# Mutations in a nanobody against a Treponema pyrophosphokinase

The target is 2-amino-4-hydroxy-6-hydroxymethyldihydropteridine pyrophosphokinase from Treponema.

Target sequence: MTEMETVVLGLGSNRDSEDLTSMQILSGACRALSGFVNIRSWSGVYRTKAMYYENQNDFLNMVVCAETDLSPHRLLDKIHIVEARFGRDRTLEIRNGPRTLDIDIELFGFCRINEADLVVPHEKFGERAFVLKPLLDIFMECADVKEGGSSYLCGLPYDAAYVEKSLSLLAGQGIEKILDSADFRF

Starting nanobody, numbered sequentially along the chain: EVQLVESGGGLVKPGGSLRLSCAASGFTISGNVMAWFRQAPGKEREFVSKIESDGRTYYADSVKGRFTISRDNAKNSLYLQMNSLRAEDTAVYYCARIILRPGPFDIIWGQGTLVTVSS

Backbone model:
């Protein structure tokens, strides 16, 4: 029987599509993801300043924690299909420029992969407030229901203490919650 | 030198219990994320349980309610109490130290201890 692995996905959008706002794009992305991963929890939505290309729009960012029986490479393939559905063309985009939808695999259980087309944990995992703050909120929301037992978060190497410490070192990264997780629908 | 030495494995009947120990040397177990993994014949190594730096514990669904992870900081040792053992719990069990870094995490493994659950 195939064991389920816990994954952390980072979602971002800083450009509307022809038919959808960035918020609607995030909602649609989560709906599409639910077709192949078991979404267990999601963060609120955050507005963040673009980190690498300062003359583009602010990002809307969120994090999703899910369970999957897919391999990391198969998950990436399906993610690329979702990104393409929302108008991302990786061959035409400038590096770190505007994105209709960007979905990153931040963590995949205890897997470590360092390949040209797939790096897990994400190479910038501990360096971005727009990943760490939403993830910390999820950890804290789940803390009151974990009393020494297992949970879907048990399969991740990083703990809330590490995430909180790392986040405290990133005070220069502007980030603002604009929607609570309870109000996000997909 | 950094070492993790597991002990306490053996043969046990279904429904039985075992307690695994992991003696750590070369670092202090307190303040670290420590874990147990296992590897059944012909399968990949899988997560069993972890204890976080603040003492919170987590378990894989397959062992929830049957296994208990704990540590004794004075003895610098990690433990896994395994109750209500089943044939599918047969595996080599590994103690692990998870090293958290700004880049990818790393795992330091023990040599493993064999647990066989058989009637």

All structures and mutational effects described here come from computation, and none has been measured experimentally.

(1) Predicted affinity after p.Ile107Leu stands level with that of the parent sequence, here the starting nanobody. This CDR3 residue only grazes target Phe110 as either isoleucine or leucine, so exchanging similar hydrophobic side chains probably alters little. Ile107 is retained.

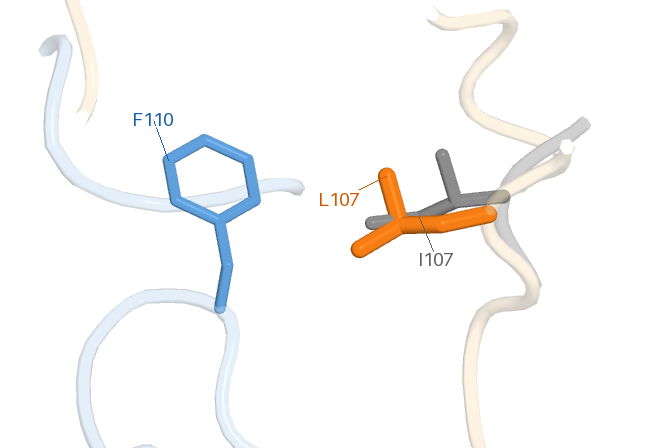
The p.Ile107Leu mutation beside target Phe110, with the old side chain in gray, the new one in orange and the target in blue. Only one of the repeated predictions is pictured each time, with dashes for its possible hydrogen bonds; the discussion ignores those that don't recur across predictions.

(2) With p.Tyr59His/p.Phe105Leu, predicted binding goes down sharply. In the parent, CDR2 Tyr59 rests against target Gly148, while CDR3 Phe105 lies among target Phe110, Arg112, Pro121, Pro157 and Tyr158 and hydrogen-bonds through its backbone to Arg112 and Tyr158. The variant cannot be placed reliably on the target. Leucine may be too small to replace so well surrounded a ring, although neither mutation is tested alone. Both are discarded.

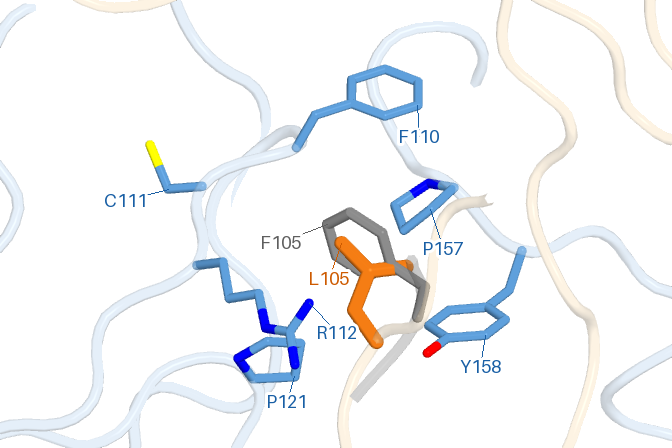
The p.Phe105Leu mutation with target Phe110, Arg112, Pro121, Pro157 and Tyr158.

(3) The p.Glu52Ser/p.Tyr59Glu variant is predicted to bind more avidly than the parent sequence. In CDR2, Ser52 keeps the contact with target Asp159 while removing a negative charge from beside it. Binder Glu59 gives up the tyrosine's contact with target Gly148 and only brushes Ser151 and Cys154. Relief of charge repulsion is a plausible cause, but the two contributions cannot be separated. This design becomes the parent.

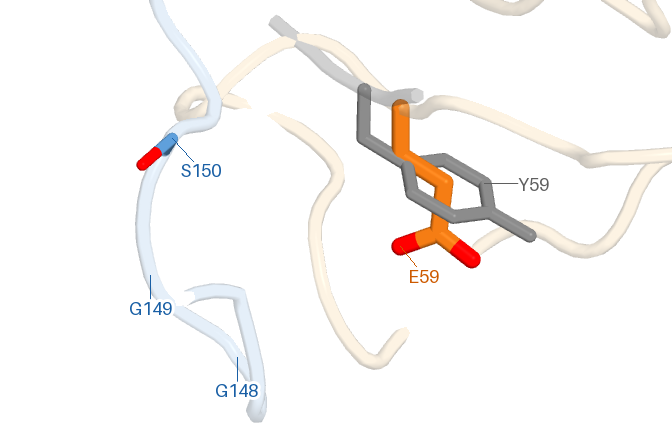
The p.Tyr59Glu mutation with target Gly148, Gly149 and Ser150.

(4) The p.Arg101Glu variant keeps its predicted affinity. The backbone of CDR3 Arg101 hydrogen-bonds to target Tyr158 and Tyr162, whereas Glu101 simply leans on Tyr162. Binder Pro104 gains contact with target Pro121, while binder Pro102 and Gly103 lose backbone hydrogen bonds to target Gly126 and Tyr158, respectively. Tolerance of the reversal suggests that charge matters little here. The parent is unchanged.

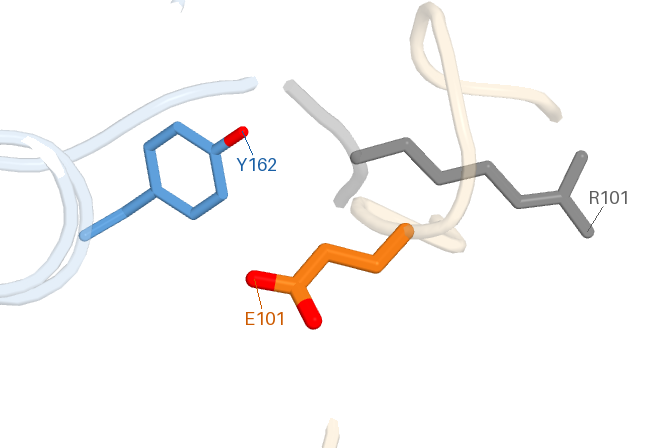
The p.Arg101Glu mutation with target Tyr162.

(5) For the p.Gly103Tyr variant, the modelled interface binds better. CDR3 Gly103 offers only a backbone hydrogen bond to target Tyr158. The tyrosine instead lies against target His122, Glu123, Phe125 and Tyr158 and hydrogen-bonds to the His122 backbone. Binder Lys50 also gains a bond to the backbone of target Cys154, and binder Pro104 meets target Pro121. A ring that covers surface and carries a polar tip appears to outweigh the backbone bonds lost at binder positions 101 to 103. The mutation is carried forward.

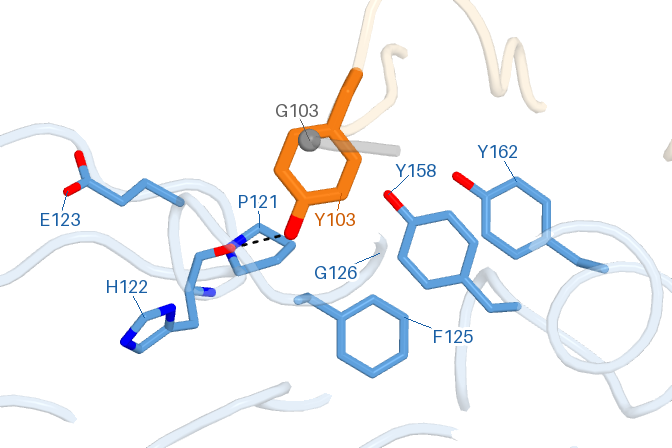
The p.Gly103Tyr mutation with target Pro121, His122, Glu123, Phe125 and Tyr158.

(6) Against the parent sequence, the p.Leu100Arg variant loses heavily on predicted affinity. CDR3 Leu100 sits against target Pro157, Tyr158 and Tyr162, and no dependable binding arrangement emerges with arginine. In this loop sequence, a long charged side chain may suit those rings less well than a compact hydrophobic one. Leu100 stays.

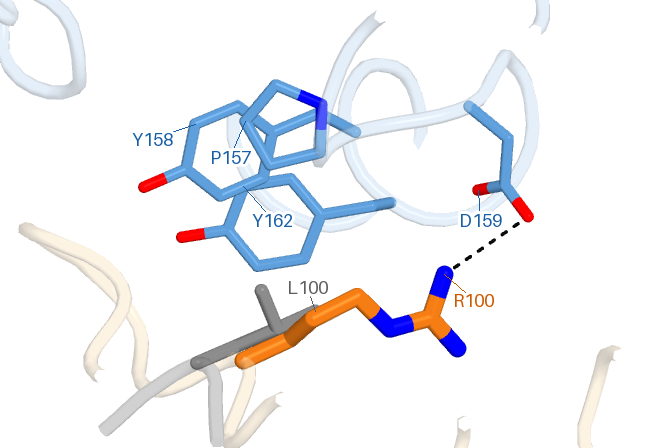
The p.Leu100Arg mutation with target Pro157, Tyr158, Asp159 and Tyr162.

(7) Computed affinity after p.Lys50Trp stands far below that of the parent sequence. CDR2 Lys50 hydrogen-bonds to the target backbone at Cys154 and Leu156. Tryptophan touches target Cys154 and Asp159 but makes neither bond, and new contacts from binder Ser52 and Ser53 to Asp159 do not compensate. The flexible lysine probably brings its amine to backbone carbonyls that a rigid indole cannot reach. Lys50 is kept.

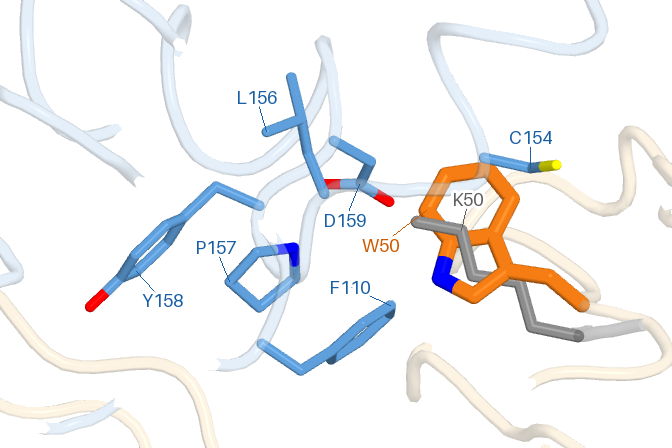
The p.Lys50Trp mutation with target Phe110, Cys154, Leu156 and Asp159.

(8) With p.Ser52Arg, predicted binding falls steeply. Binder Ser52 now makes only glancing contact with target Asp159, whereas arginine lies against it and forms a salt bridge. Elsewhere, binder Asp61 comes close to the similarly charged target Glu67. That repulsion, or the cost of accommodating a bulky residue, may contribute, but the contacts do not clearly explain so large a loss. Serine remains.

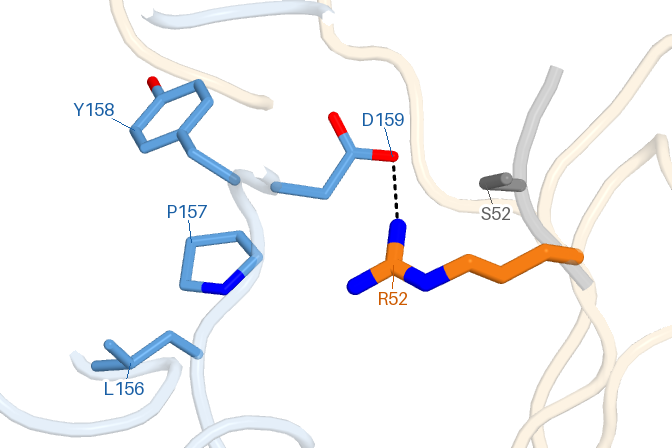
The p.Ser52Arg mutation with target Leu156, Pro157, Tyr158 and Asp159.

(9) The p.Ile98Pro/p.Ile107Ala variant is expected to bind far less avidly than the parent sequence. Both CDR3 isoleucines press against target Phe110 in the parent, and the variant yields no trustworthy model of the complex. Alanine removes hydrophobic bulk, and proline may distort the base of the loop, so either could be responsible. Neither is adopted.

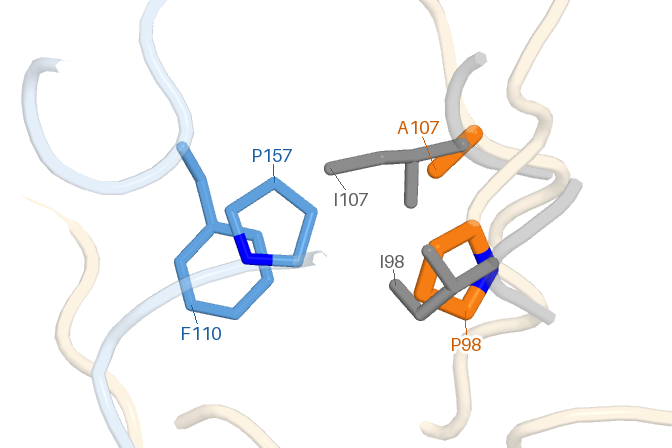
The p.Ile98Pro/p.Ile107Ala variant laid onto the earlier design's pose, with target Phe110 and Pro157.

(10) The p.Asp106Glu variant gains predicted affinity. CDR3 Asp106 forms a salt bridge with target Arg112, whereas the longer glutamate scarcely meets that residue, and binder Tyr103 also loses its contact with target Glu123. These changes do not account for the improvement. The design becomes the new parent sequence.

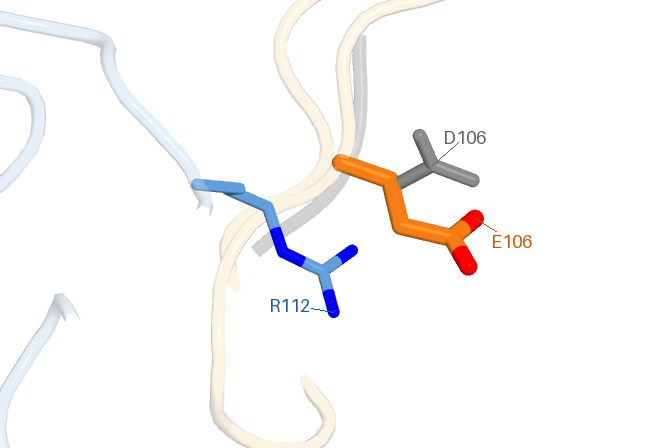
The p.Asp106Glu mutation with target Arg112.

(11) For the p.Glu59Asp/p.Ile98Arg variant, the interface is predicted to bind much worse. In the parent, binder Glu59 only skims target Ser151 and Cys154, while binder Ile98 rests on target Phe110. The variant's position on the target is uncertain. Introducing a charge at a hydrophobic contact seems the likelier cause, although the mutations are not tested separately. Both are dropped.

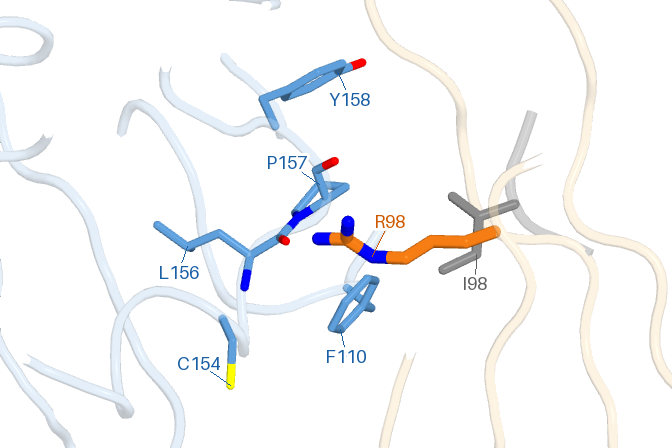
The p.Ile98Arg mutation laid onto the earlier design's pose, with target Phe110, Cys154, Leu156, Pro157 and Tyr158.

(12) Against the parent sequence that now carries Glu106, p.Leu100Arg again loses heavily on predicted affinity. Arginine keeps the contacts with target Tyr158 and Tyr162 and adds a salt bridge to Asp159, but gives up Pro157. Among other shifts, binder Arg101 leaves target Tyr162, binder Tyr103 trades target Pro121 for Glu123, and framework Lys43 loses its bond to the backbone of target Met1. Adjacent arginines at binder positions 100 and 101 may unsettle the loop. The parent is retained.

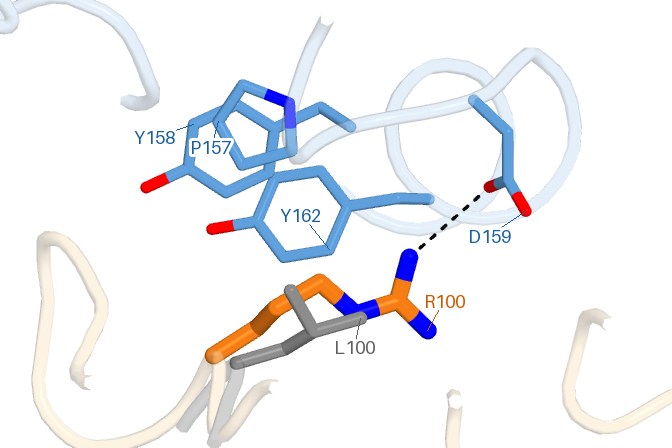
The p.Leu100Arg mutation among target Pro157, Tyr158, Asp159 and Tyr162.

(13) Modelled affinity after p.Arg101Tyr stands level with that of the parent sequence. Arginine and tyrosine both lie against target Tyr162. Together with design 4, this suggests that the position accepts basic, acidic or aromatic side chains when the binder has Leu100. The mutation is not carried forward.

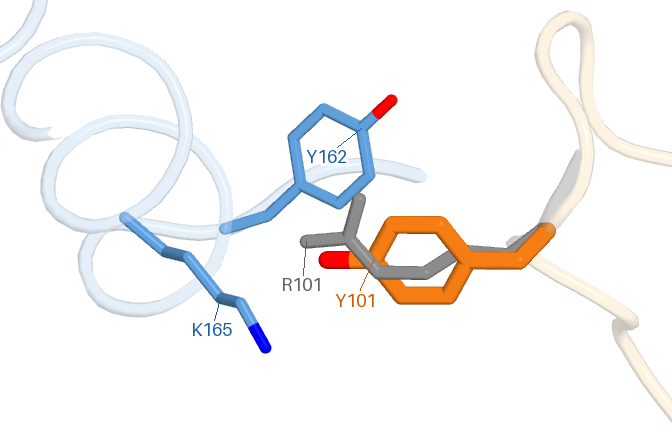
The p.Arg101Tyr mutation with target Tyr162 and Lys165.

(14) With p.Leu100Arg/p.Arg101Tyr, predicted binding stays about the same. Binder Arg100 contacts target Tyr158, Tyr162 and Asp159 as in design 12, yet Tyr101, neutral by itself, cancels the penalty. Here the binder's position 101 stays on target Tyr162, and its Tyr103 keeps target Pro121 while adding Glu123. Removing the neighbouring positive charge may let the loop accommodate Arg100. With no net gain, the parent stands.

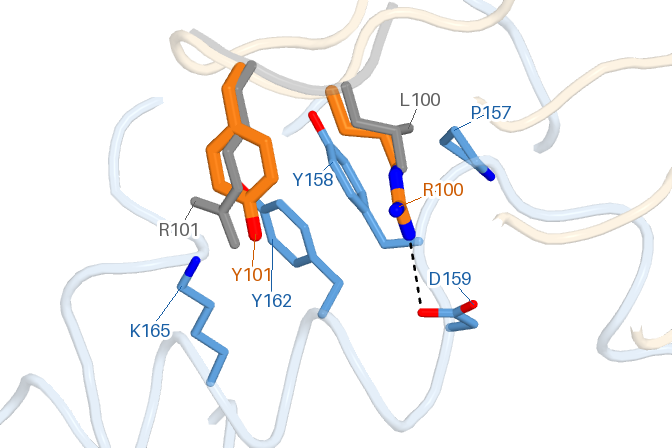
The p.Leu100Arg/p.Arg101Tyr mutations with target Pro157, Tyr158, Asp159, Tyr162 and Lys165.

(15) The p.Glu59Tyr/p.Tyr103Gly variant is expected to bind much less avidly than the parent sequence. Both mutations restore starting residues. Binder position 59 remains marginal, just reaching target Cys154. Gly103 forfeits the ring's packing against target Pro121, Phe125 and Tyr158 and its bond to His122, and the return of backbone hydrogen bonds from binder residues 101 to 103 does not make up the difference. Design 5 points to the missing ring as the probable cause. Neither reversion is kept.

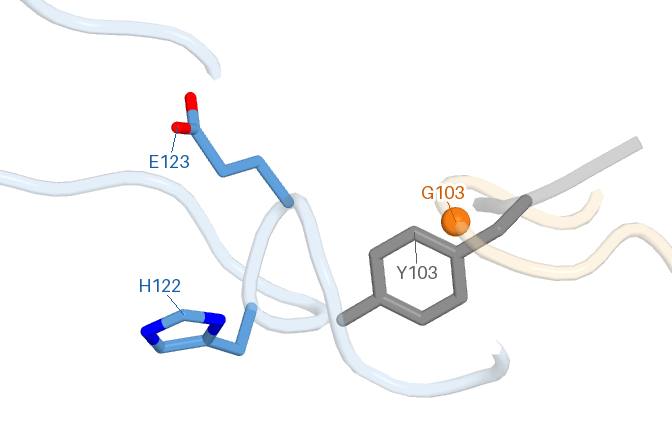
The p.Tyr103Gly mutation, with the old binder laid onto the new pose beside target His122 and Glu123.

(16) The p.Arg101Tyr/p.Tyr103Gly variant loses a great deal of predicted affinity. Side-chain packing at both binder positions gives way to backbone hydrogen bonds, from Tyr101 to target Tyr162 and from Gly103 to target Tyr158. This design differs from design 13 only at position 103, which ties the loss to removal of that tyrosine. The parent is kept.

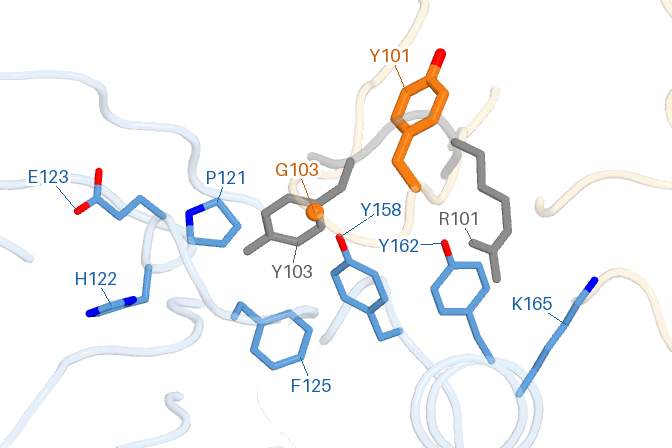
The p.Arg101Tyr/p.Tyr103Gly mutations with target Pro121, His122, Phe125, Tyr158 and Tyr162.

The best sequence overall is design 10, which carries p.Glu52Ser/p.Tyr59Glu/p.Gly103Tyr/p.Asp106Glu. It is predicted to bind far better than the starting nanobody, and its interface is modelled with confidence.

Final sequence: EVQLVESGGGLVKPGGSLRLSCAASGFTISGNVMAWFRQAPGKEREFVSKISSDGRTYEADSVKGRFTISRDNAKNSLYLQMNSLRAEDTAVYYCARIILRPYPFEIIWGQGTLVTVSS

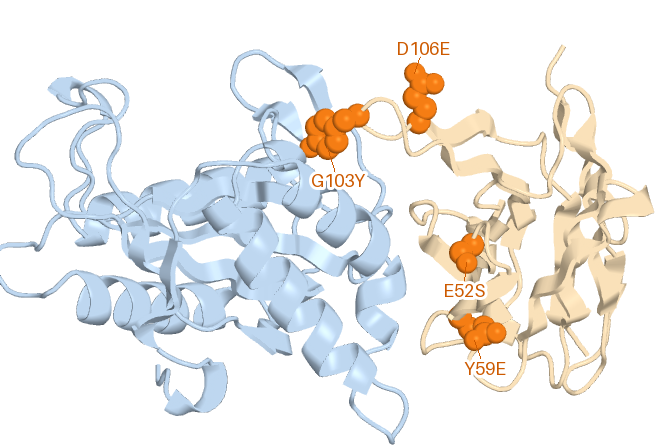
The whole final complex, with the target in pale blue, the binder in pale orange and the side chains that differ from the start as orange spheres.

The predictions favor a binder whose CDR3 covers the target's aromatic and proline residues with hydrophobic side chains. The clearest case is tyrosine at binder position 103, which lies against target Pro121, Phe125 and Tyr158 and bonds to the His122 backbone. Binder Leu100 suits target Pro157, Tyr158 and Tyr162. Binder Phe105 and Ile98 also appear important, though only paired mutations support this; they surround target Phe110 together with Ile107 and framework Phe37 and Phe47. In CDR2, the predictions favor Lys50 for bonding to the target backbone and a small neutral residue at position 52, beside target Asp159, although Ser52 is only ever introduced together with Glu59. Glutamate is preferred to aspartate at binder position 106 for reasons that remain unclear, while position 101 is permissive and position 107 accepts leucine.

The changes to avoid are removing the ring at binder position 103, placing tryptophan at 50 or arginine at 52, putting Arg100 next to Arg101 and, less certainly, shrinking Phe105 or introducing proline or charge at 98. A new salt bridge to target Asp159 brings no predicted gain in any design that forms one.